Engineer: How can a nanobody grip a largely helical surface where greasy side chains lie among glutamines and an arginine? The target is a bacterial DUF1330 domain-containing protein: MRIAMSESATLVVTGTPNPNEMESIQGYLQGVMPLLLGAGGKLVKRLKVENVLHGTPSGMAMVMDFDSVEAITTMFASEQYTALIPMRDKGFSAMNILVTRNM

The starting nanobody, numbered sequentially rather than by an antibody scheme, is: EVQLVESGGGLVQPGRSLTLSCAASGFLDDNYIMGWYRQAPGKQRELVAAISDVTDGYADSVKGRFTISRDNAKNSIYLQMNSLRPEDTALYYCARFIFGIGGELYDVWGQGTQVTVSS

Analyst: The structures and outcomes are all computed, not measured, and may be mistaken.

Engineer: Should the candidate with I33->Q and A50->I bind worse than the start?

Analyst: Yes, far worse by prediction. Binder I33 in CDR1 and A50 in CDR2 both rest against target P34. Added polarity or bulk may spoil that fit, but the candidate cannot be placed reliably.

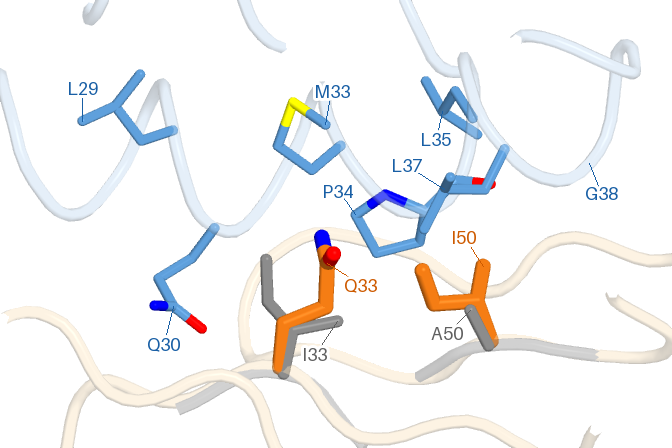
I33->Q and A50->I overlaid on the earlier pose near target P34, with old side chains gray, new ones orange and target residues blue. The close-ups each come from a single predicted structure, whose polar contacts are dashed; the text counts only contacts that most of the models share.

Engineer: What affinity change is expected from S52->L with I101->V?

Analyst: A large predicted decrease, with no dependable pose. Leucine cannot keep serine's hydrogen bond to the target's Q30 backbone, and valine shortens a side chain reaching target M22 and I25.

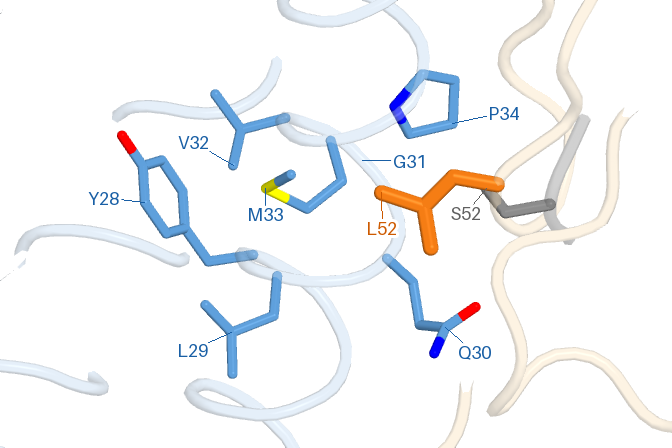
S52->L overlaid on the earlier pose beside target Q30.

Engineer: How should I33->L with T55->V rank?

Analyst: Far below the start in predicted binding. Binder I33 meets target Q30, M33 and P34, while T55 hydrogen-bonds to the target's G31 backbone. Valine lacks the necessary hydroxyl, though the new contacts are uncertain.

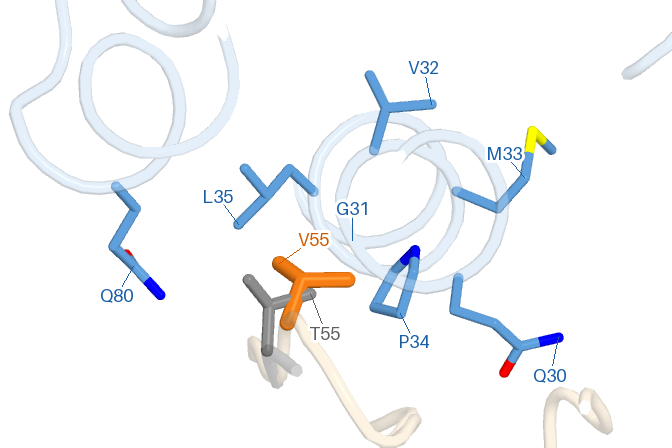
T55->V overlaid on the earlier pose near target G31 and L35.

Engineer: Should D56->T with F99->N bind worse?

Analyst: No, it is predicted to bind far better, becoming the best design so far. Binder position 56 keeps its backbone hydrogen bond to target Q80. In CDR3, N99 trades phenylalanine's contacts with target M33 and R46 for L29, Q30 and a hydrogen bond to Q26's backbone. Binder I101 exchanges target M22 for P17. The new bond may help, but neither substitution is isolated.

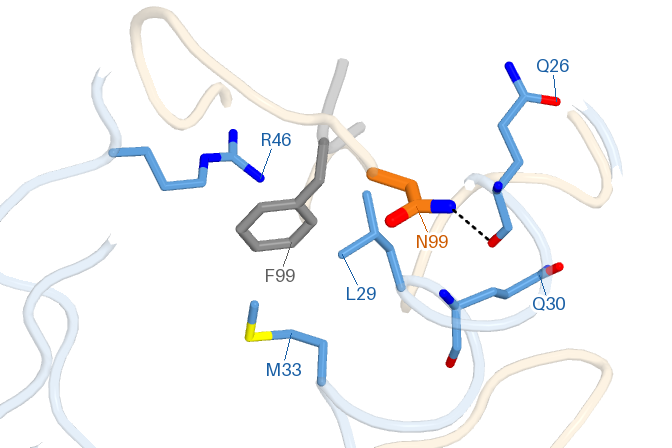
F99->N among target Q26, L29 and Q30.

Engineer: Building on that design, what is expected from S52->N with T55->G?

Analyst: A large drop in predicted affinity, and no settled pose. Both hydroxyls that bond to the target backbone, at Q30 and G31, disappear, and glycine offers no side chain to target L35.

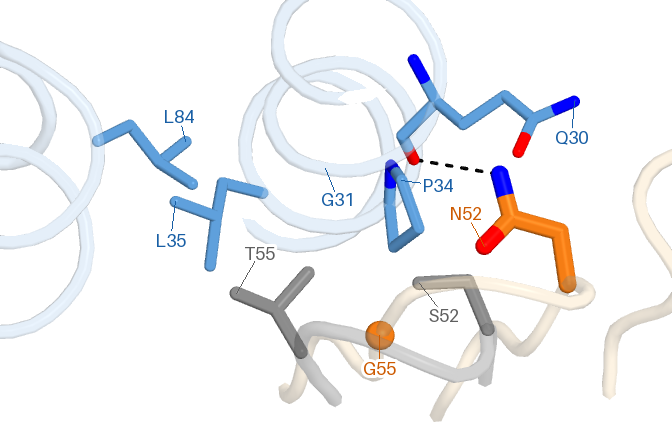
S52->N and T55->G near target Q30, G31 and L35.

Engineer: Where does I33->W with E104->Q rank?

Analyst: Far below the best design so far, as modelled. Binder I33 lies against target M33 and P34, whereas E104 only grazes target R46. Tryptophan may be too large, but its placement is unresolved.

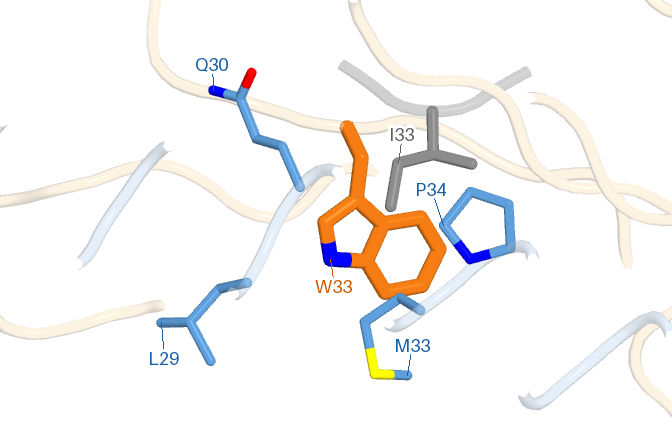
I33->W beside target M33 and P34.

Engineer: Should T55->L with I98->V weaken binding?

Analyst: Yes, greatly, the prediction says, offering no trustworthy pose. Leucine forfeits threonine's hydrogen bond to target G31. Binder I98 bonds to target R46 through its backbone, which valine could in principle also do.

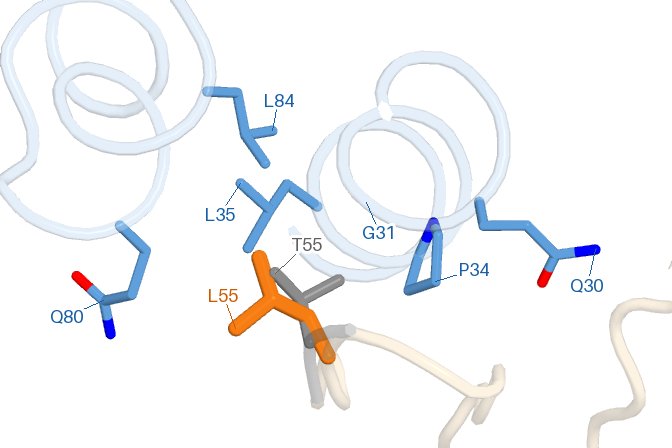
T55->L near target G31 and L35.

Engineer: What should G57->M with G100->Y do to affinity?

Analyst: Lower it sharply, by prediction. Binder G57 skims target P34 and G38, and the backbone of binder G100 bonds to target R46. Side chains might crowd or reshape these loops, though no reliable structure shows this.

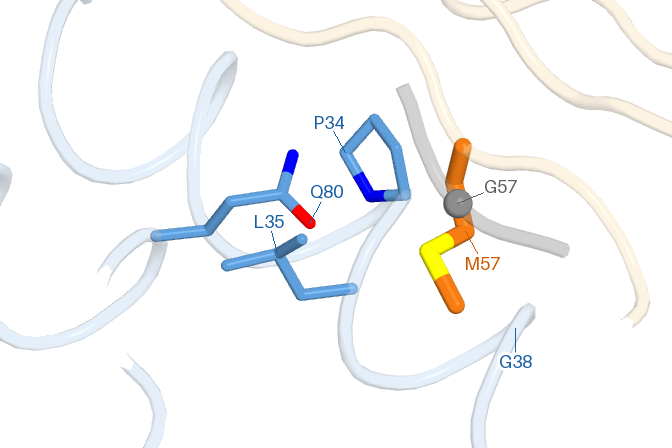
G57->M near target P34 and G38.

Engineer: How does I33->F with D53->S compare?

Analyst: It ranks higher in predicted binding, and both substitutions carry forward. F33 keeps target M33 and P34 and adds L37, suggesting that the ring suits this hydrophobic patch. Binder position 53 still only brushes target Q30. Elsewhere, binder N31 gains target Q26, and T55 gains target Q80 and L84, while binder S52 loses its hydrogen bond and V54 its packing.

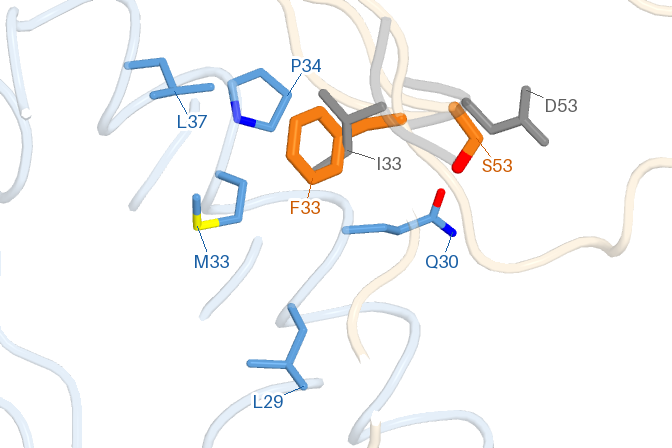
I33->F and D53->S with target Q30, M33, P34 and L37.

Engineer: Should A50->I with S52->A bind worse than that?

Analyst: Yes, the modelled binding is far worse, with the pose undetermined. Isoleucine may overfill the space where alanine meets target P34, and binder position 52 loses its hydroxyl beside target Q30.

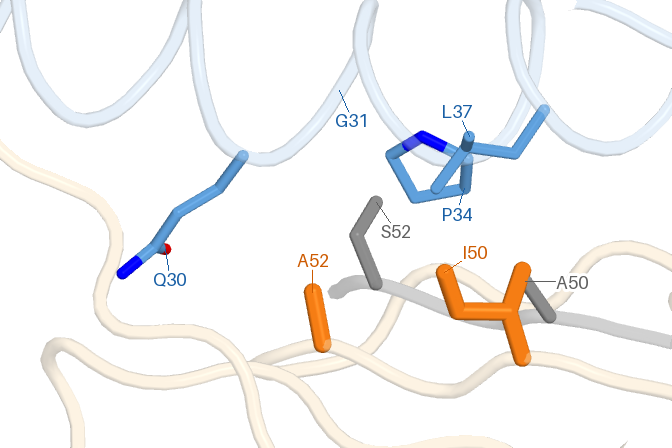
A50->I and S52->A near target Q30 and P34.

Engineer: What change is expected from S52->G with N99->F?

Analyst: A large predicted decrease. The pose shifts, and G52 retains little of serine's contact with target Q30. F99 keeps target L29 and adds I25, but lacks asparagine's hydrogen bond to target R46. Binder F33 slips off target P34 and L37, and binder D60 approaches the like-charged target D67.

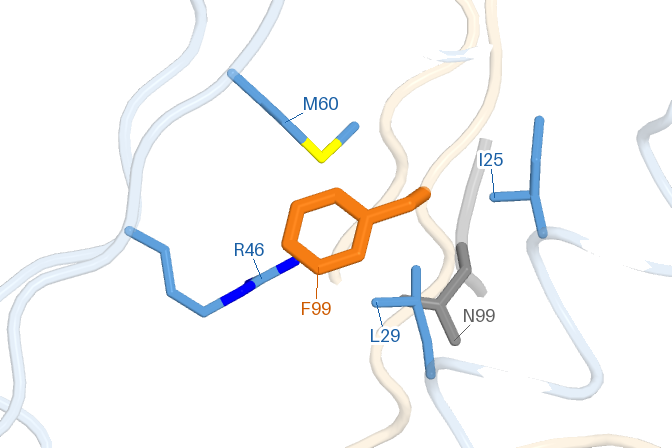
N99->F near target I25, L29 and R46, with the old binder overlaid on the new pose.

Engineer: Where should S53->A with G57->R rank?

Analyst: Far below the best design so far, by prediction. Binder S53 scarcely meets target Q30, and G57 only skirts target P34 and G38. Those contacts explain little, and no clear pose emerges; arginine may lack room.

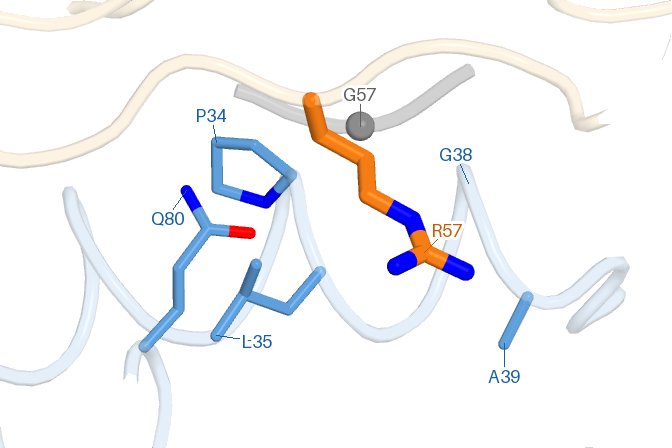
G57->R near target P34 and G38.

Engineer: Should A50->S with E104->T bind worse?

Analyst: Yes, much worse in the prediction, with uncertain geometry. Serine brings polarity to alanine's nonpolar contact with target P34, while threonine removes a negative charge near target R46. Either could matter.

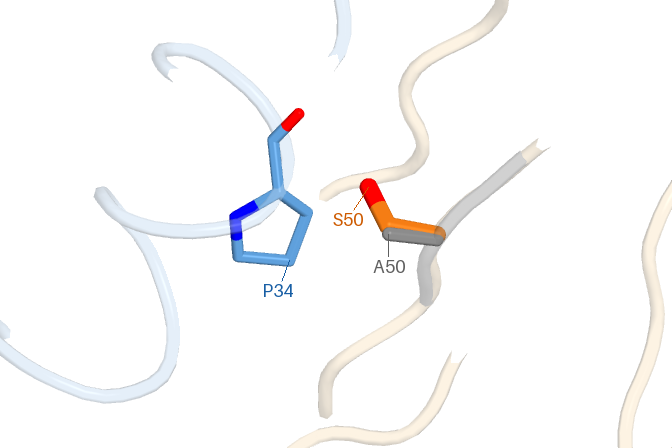
A50->S overlaid on the earlier pose beside target P34.

Engineer: What is the expected effect of A50->K with G102->A?

Analyst: A steep fall in computed affinity, without a credible pose. Lysine puts length and charge where alanine meets target P34. Binder G102 hardly contacts target L47 and K48, but its flexibility might matter.

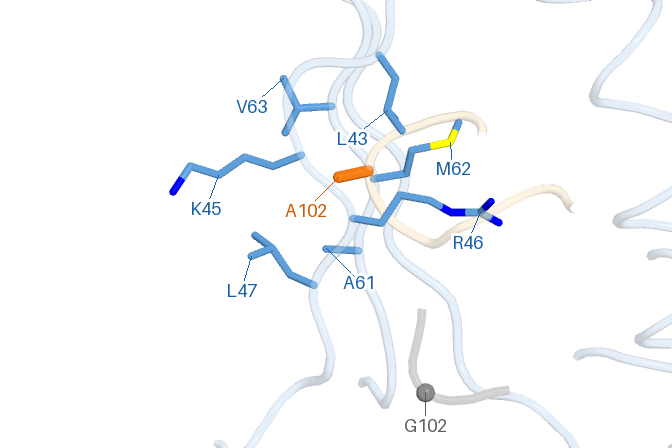
G102->A overlaid on the earlier pose near target R46 and L47.

Engineer: How should E104->D with L105->V rank?

Analyst: Far lower in predicted binding. Both substitutions shorten side chains that lightly touch target R46, and the leucine also brushes target L43. The new pose is unclear, and such faint contacts do not explain the loss.

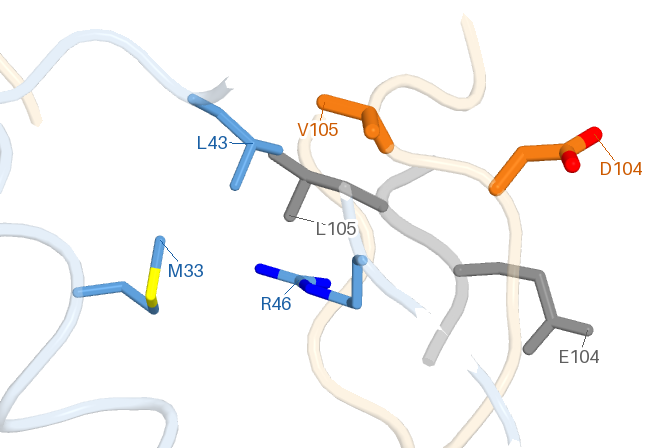
E104->D and L105->V near target L43 and R46.

Engineer: Should I98->Y with N99->F bind worse?

Analyst: No, it is predicted to bind better, and both are kept. Binder position 98 has no persistent target contact before or after. F99 gives up asparagine's hydrogen bond to target R46 but lies against L29, Q30, M33 and R46, with a backbone hydrogen bond to Q26. Binder I101 loses target M22. Since N99->F also appears in the poorly ranked S52->G candidate, its value seems to depend on its surroundings.

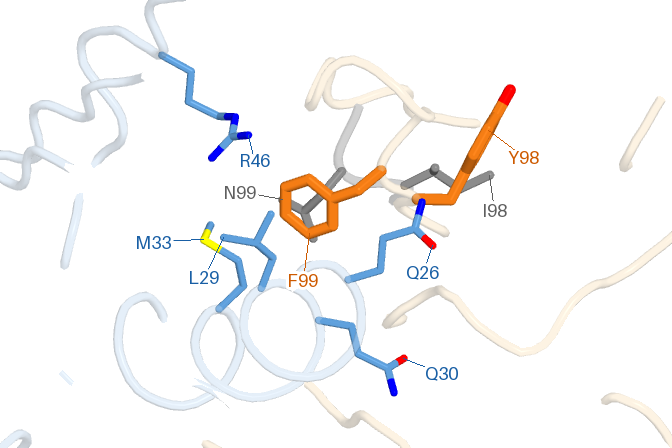
I98->Y and N99->F with target L29, Q30, M33 and R46.

Engineer: Which design is best overall?

Analyst: That one, predicted to bind far better than the start. It carries I33->F, D53->S, D56->T and I98->Y, with position 99 back at phenylalanine: EVQLVESGGGLVQPGRSLTLSCAASGFLDDNYFMGWYRQAPGKQRELVAAISSVTTGYADSVKGRFTISRDNAKNSIYLQMNSLRPEDTALYYCARFYFGIGGELYDVWGQGTQVTVSS

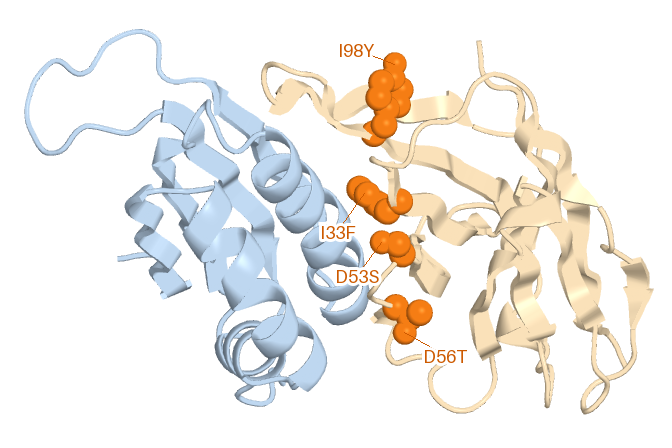
The final complex, with the target pale blue, the binder pale orange and side chains differing from the start as orange spheres.

Engineer: What does this target want from a binder?

Analyst: The predictions favor hydrophobic cover for its helix, edged with hydrogen bonds. Binder F33 covers target M33, P34 and L37, supported by the binder's small A50 and framework L47. Binder T55 supplies a hydroxyl to the target's G31 backbone while touching L35, Q80 and L84. Serines at binder 52 and 53 meet target Q30, the latter now through a hydrogen bond. Binder position 99 takes phenylalanine or asparagine, depending on context, and the binder's backbone at 32, 56 and 103 bonds to target Q30, Q80 and R46, respectively.

The predictions disfavor candidates that, in the binder, enlarge A50, replace S52 or T55, put glutamine, leucine or tryptophan at 33, alter E104, or add side chains to glycines 57, 100 or 102. Because the substitutions all come in pairs, these single-position preferences remain inferences.